Researcher: A phenylalanine sits amid the helices of this site, which also takes in a loop at the chain's end. The target is a Bacillales sigma factor, or one domain of it: MNIKLGLVARAKAGDSDAFQMLIHQEKANLYKMAFVYTRNEDDALEVFQETVYKALISISTLKDDQYVTTWLTRVLINTSVQHRGSGLSFRGLV

The starting antibody Fv is: VH: QVQLVQSEAEVKKPGSSVKVSCKASGGTFSILIISWVRQAPGQGLEWMGGIFPLLDITNYAQKFQGRVTITADKSTSTAYMELSSLRSEDTAVYYCARGSLLGLSIKFSAMAYWGQGTLVTVSS VL: DIQMTQSPSSLSASVGDRVTITCRASQSIKNALNWYQQKPGKAPKLLIYAAKKLESGVPSRFSGSGSGTDFTLTISSLQPEDFATYYCQQTNPRGRTFGQGTKVEIK

Modeller: That is target F48, numbering sequentially along each chain. VH F52, L54 and L55 gather around it, while VL R94 forms a salt bridge with target D42. All structures and binding effects here are computed, not measured.

Researcher: What does VH L102I/G103L with VL P93W do?

Modeller: Predicted affinity is essentially unchanged, so the starting design remains the template. The pose shifts, VH L103 lacks the glycine's backbone hydrogen bond to target Y53, and VL W93 loses the proline's packing against target D42 and E46. VH 102 still only grazes Y53. Those lost contacts seem dispensable here.

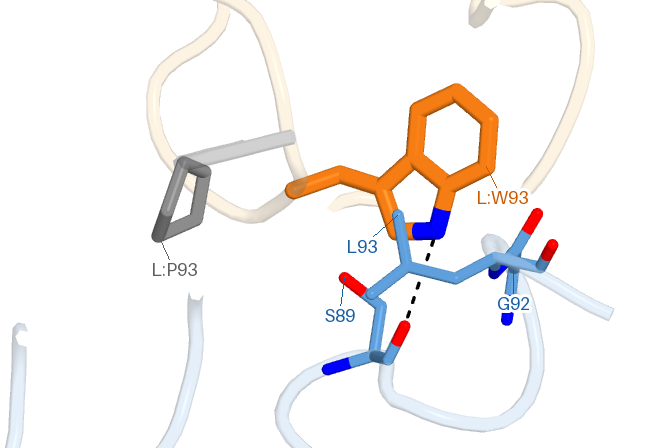
VL P93W near target S89, G92 and L93, with the old binder overlaid on the new pose (old side chain gray, new orange, target blue). Each close-up shows one of several predicted models, with close polar atoms joined by dashes; the discussion ignores those that don't recur across predictions.

Researcher: And VH I31V/L101T/L104R?

Modeller: It scores level with the template and is not kept. In a shifted pose, VH 31 moves from target V52 to L56, and VH 101 from L56 to Y53, perhaps an even trade. VH L54 exchanges target K27 for Q20, and VH 104 has no lasting contact either way.

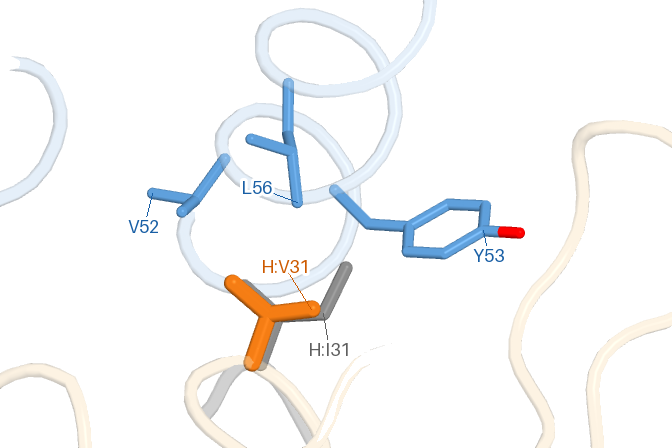
VH I31V with target V52, Y53 and L56, the old binder overlaid on the new pose.

Researcher: What about VH L55I with VL N31T?

Modeller: Predicted affinity decreases. VH L55 rests against target K27, Y31 and F48, whereas VL N31 has no stable partner, which makes the VH mutation the likelier cause. The new design cannot be placed reliably, so that remains an inference.

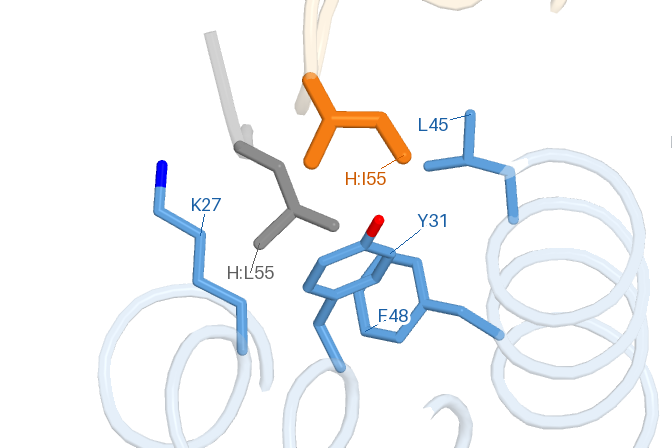
VH L55I with target K27, Y31, L45 and F48.

Researcher: How does VH T28L fare?

Modeller: It brings a large predicted gain and becomes the template. Threonine lies against target Q20, while leucine reaches target S16 and L56, plausibly burying more nonpolar surface. The target's terminal loop also engages: its L93 and V94 meet VH I33, and the L93 backbone accepts a hydrogen bond from VL R96.

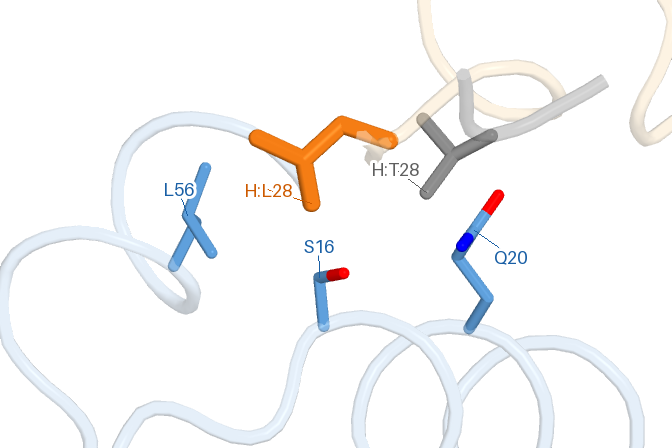
VH T28L with target S16, Q20 and L56.

Researcher: What happens with VH I51T/L55I?

Modeller: It scores far below the template. VH I55 keeps target K27 but loses Y31 and F48, suggesting that isoleucine's earlier branch fits those rings poorly. The pose also shifts, VH 51 loses its faint touch on target V94, and VH I33 and N59 release the loop, so either mutation could contribute.

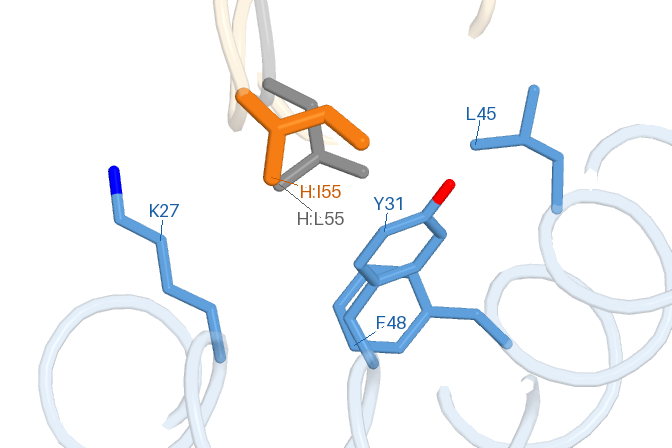
VH L55I beside target K27, Y31, L45 and F48.

Researcher: And VH I31A/L54M with VL N31Y?

Modeller: That is predicted to be very harmful. In the template, VH I31 covers target F19 and V52, VH L54 meets target H24, K27 and F48, and VL N31 skims target L88. Alanine may leave a hydrophobic gap, but there is no trustworthy pose to confirm it.

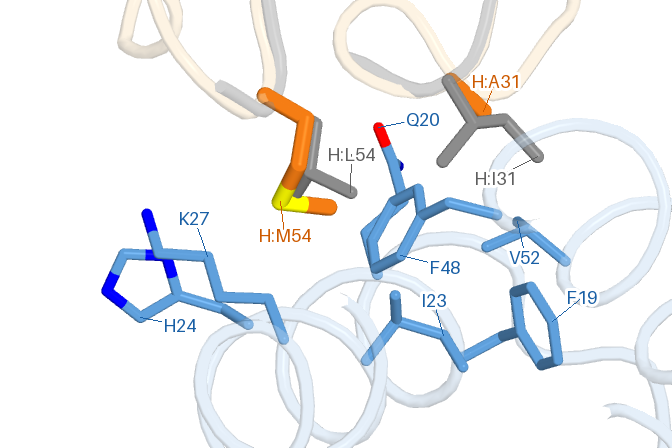
VH I31A/L54M overlaid on the earlier pose, with target F19, Q20, I23, H24, K27, F48 and V52.

Researcher: What does VH L54I/I57K give?

Modeller: Predicted affinity increases, and both mutations join the template. VH I54 settles against target I23 and F48, retaining the backbone hydrogen bond to K27. VH 57 trades packing on target L45 for packing on Y31 and a salt bridge with E41. Lysine seems suited to lying along a ring while reaching an acid, though neither mutation is tested alone.

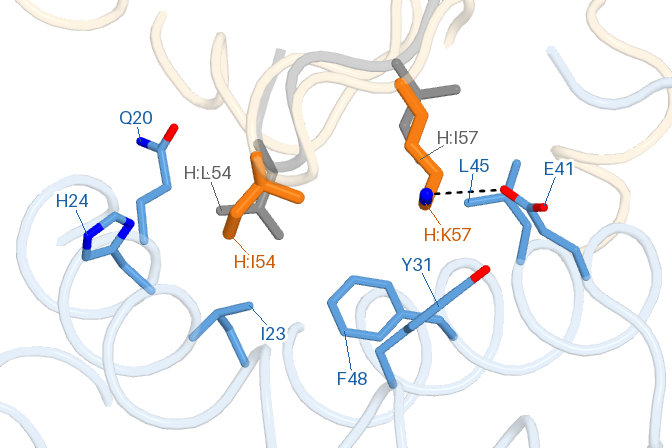
VH L54I/I57K with target Q20, I23, H24, Y31, E41, L45 and F48.

Researcher: What about VH S109R?

Modeller: It is predicted to be harmless, without benefit, so the template stands. Serine's hydrogen bond to the target G92 backbone disappears, and arginine only brushes target D42, E46 and Q49. A backbone hydrogen bond from VH G103 to target Y53 may compensate.

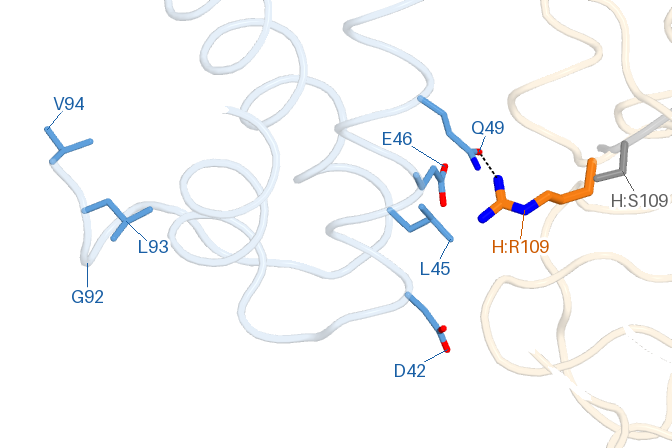
VH S109R with target D42, L45, E46, Q49, G92, L93 and V94.

Researcher: And VH L102R/I106F/S109R?

Modeller: This scores above the template and replaces it. VH F106 lies against target Q49 and Y53, where isoleucine made only glancing contacts. VH R109 now hydrogen bonds to target Q49 and the backbones of G92 and L93, and VH K107 pairs with target E50. VH 102 still has no steady contact, while VH L28 and L101 loosen from target S16 and L56, respectively. Since S109R alone is neutral, the gain appears to need its companions, perhaps the new ring.

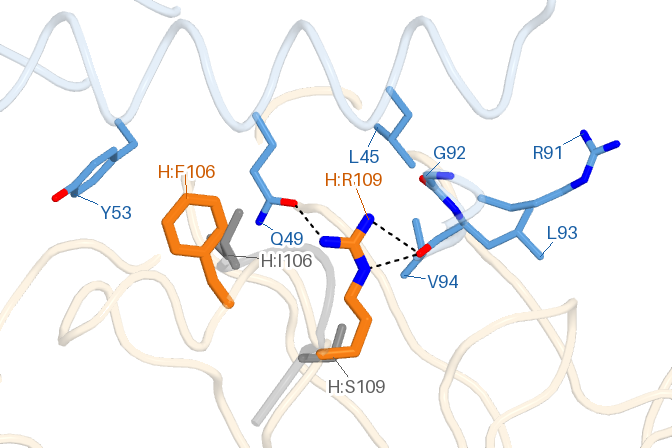
VH I106F/S109R with target L45, Q49, Y53, R91, G92, L93 and V94.

Researcher: How about VH S30Q/I33N with VL R96K?

Modeller: The result is a predicted loss. VH 30 keeps its backbone hydrogen bond to target Q20 but loses the side-chain one. VH 33 leaves target V94 to bond with Q49, and VL K96 lacks arginine's bonds to the target L93 and V94 backbones. A weaker hold on the loop is one plausible reason.

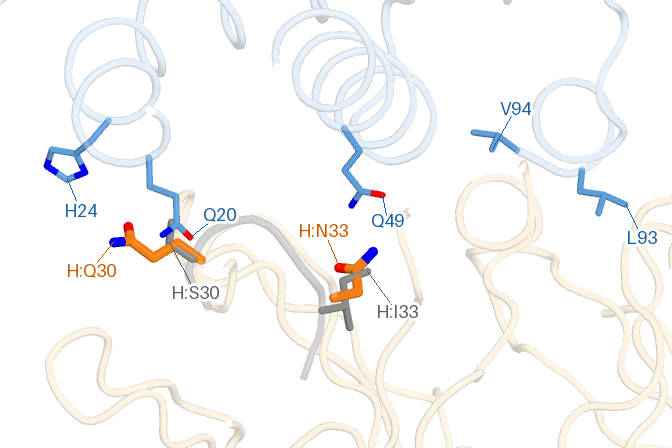
VH S30Q/I33N with target Q20, H24, Q49, L93 and V94.

Researcher: What follows from VH F29L/L104Q?

Modeller: Predicted affinity decreases. VH 29 keeps its backbone hydrogen bond to target Q20, but glutamine at VH 104 gives up leucine's packing on target Y53. That ring may prefer a nonpolar neighbor, although removing VH F29 could also unsettle the antibody's own loop.

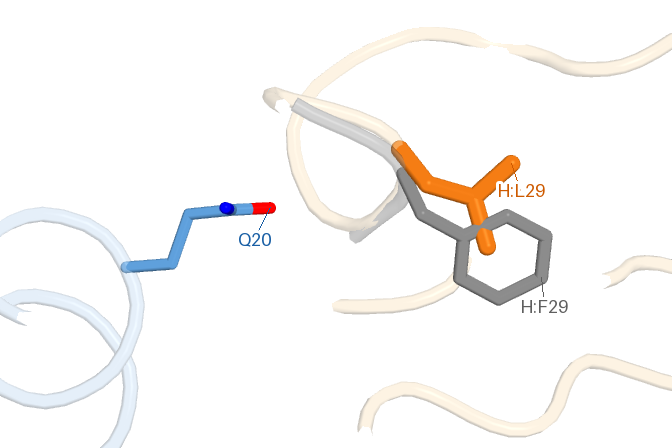
VH F29L with target Q20.

Researcher: And VH I31T/I54V with VL P93T?

Modeller: A large predicted loss follows. VH T31 retains target V52 but loses F19. VH V54 keeps target F48 and leans on K27, no longer reaching I23 or H24. VL 93 hardly meets the target in either form. Trimming both isoleucines probably leaves the helical surface poorly covered.

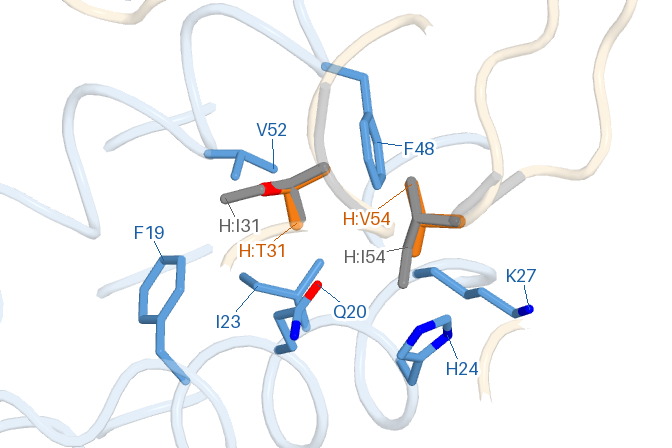
VH I31T/I54V with target F19, Q20, I23, H24, K27, F48 and V52.

Researcher: What about VH K57R/L101V with VL R94F?

Modeller: It scores below the template. VH R57 hydrogen bonds to target Y31 but loses the E41 salt bridge, and VL F94 cannot replace the bridge to target D42. The pose shifts, VH 101 moves from target Y53 to L56, and VH I33 and N59 lose target V94. Both charge pairing and loop contact may matter.

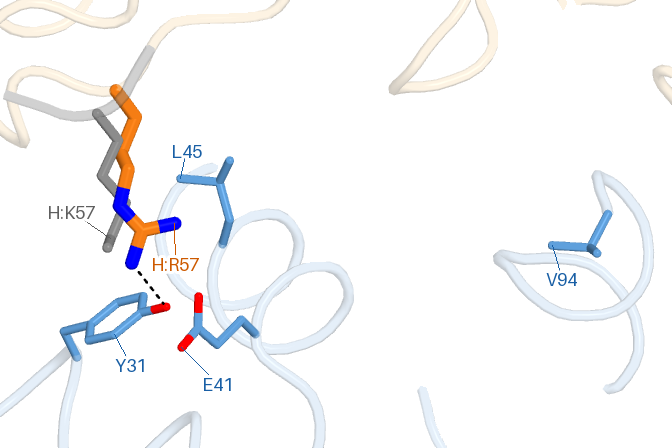
VH K57R with target Y31, E41, L45 and V94.

Researcher: How does VH L28E/I31Y compare?

Modeller: Predicted affinity decreases sharply. VH Y31 keeps target F19 and V52 and adds a hydrogen bond to the Q20 backbone, but the pose shifts and VH F29 and S30 lose their backbone bonds to Q20. Tyrosine may be too bulky. VH 28 touches only lightly before and after, though glutamate puts a charge beside nonpolar target L56.

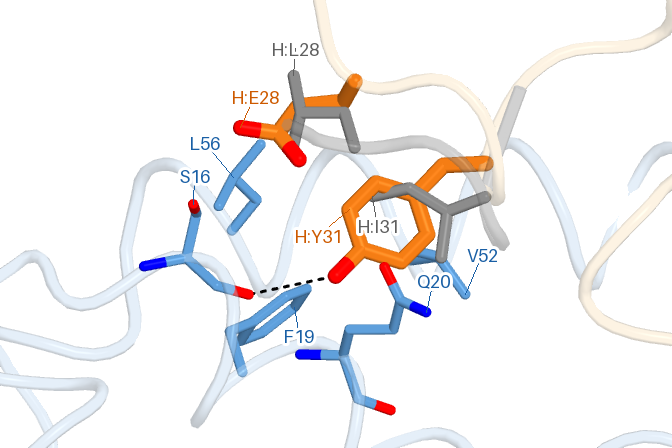
VH L28E/I31Y with target S16, F19, Q20, V52 and L56.

Researcher: And VH S30D with VL P93L?

Modeller: The pair is predicted to be harmless, and the template stays. VH D30 keeps the backbone bond to target Q20 and moves its side-chain hydrogen bond to H24, apparently a fair exchange. VL 93 remains peripheral, grazing target R91 instead of L93.

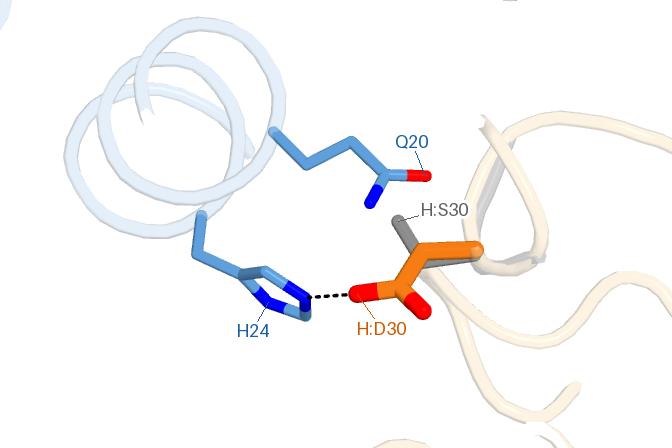
VH S30D with target Q20 and H24.

Researcher: What does VH F106L do?

Modeller: It is predicted to be harmful. Leucine does not sustain the ring's contacts with target Q49 and Y53, the pose shifts, and VH I33 and N59 let go of target V94. This single mutation suggests that the position needs phenylalanine's size or flat face as well as hydrophobicity.

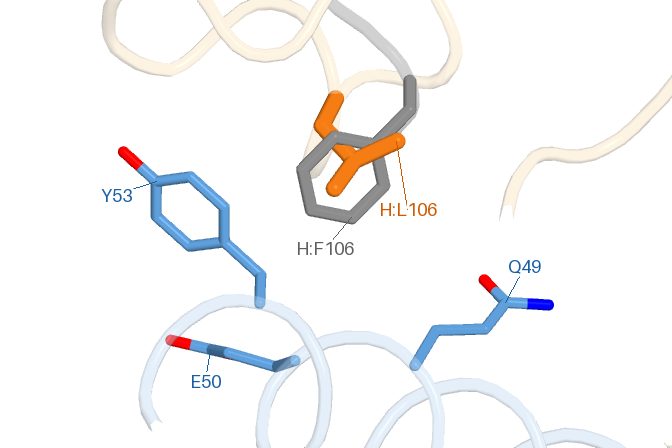
VH F106L with target Q49, E50 and Y53.

Researcher: Which design comes out best overall?

Modeller: The one carrying VH T28L/L54I/I57K/L102R/I106F/S109R, which scores far above the start and has a confidently predicted interface: VH: QVQLVQSEAEVKKPGSSVKVSCKASGGLFSILIISWVRQAPGQGLEWMGGIFPILDKTNYAQKFQGRVTITADKSTSTAYMELSSLRSEDTAVYYCARGSLRGLSFKFRAMAYWGQGTLVTVSS VL: DIQMTQSPSSLSASVGDRVTITCRASQSIKNALNWYQQKPGKAPKLLIYAAKKLESGVPSRFSGSGSGTDFTLTISSLQPEDFATYYCQQTNPRGRTFGQGTKVEIK

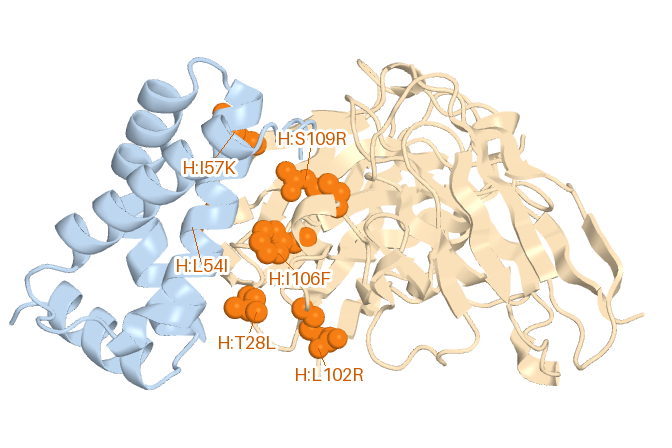
The whole final complex, with the target pale blue, the binder pale orange and side chains that differ from the start as orange spheres.

Researcher: So what does this target want from a binder?

Modeller: The predictions favor well-fitted nonpolar side chains over its helices. Leucine at VH 28 and phenylalanine at VH 106 have the clearest support, each from a single mutation. Combined mutations point to isoleucine at VH 31 against target F19 and V52, VH I54 and L55 around target F48, and VH L104 on target Y53.

Around that core, they favor VH K57 and VL R94 paired with target E41 and E41's neighbor D42, respectively, and a terminal loop held by packing from VH I33 and hydrogen bonds from VH N59, VH R109 and VL R96. VL 93 looks tolerant, and VH 30 accepts aspartate.

They argue against alanine, threonine or tyrosine at VH 31, and against assuming that similar side chains are interchangeable: VH L55I, I54V and K57R and VL R96K appear only in designs with lower predicted affinity.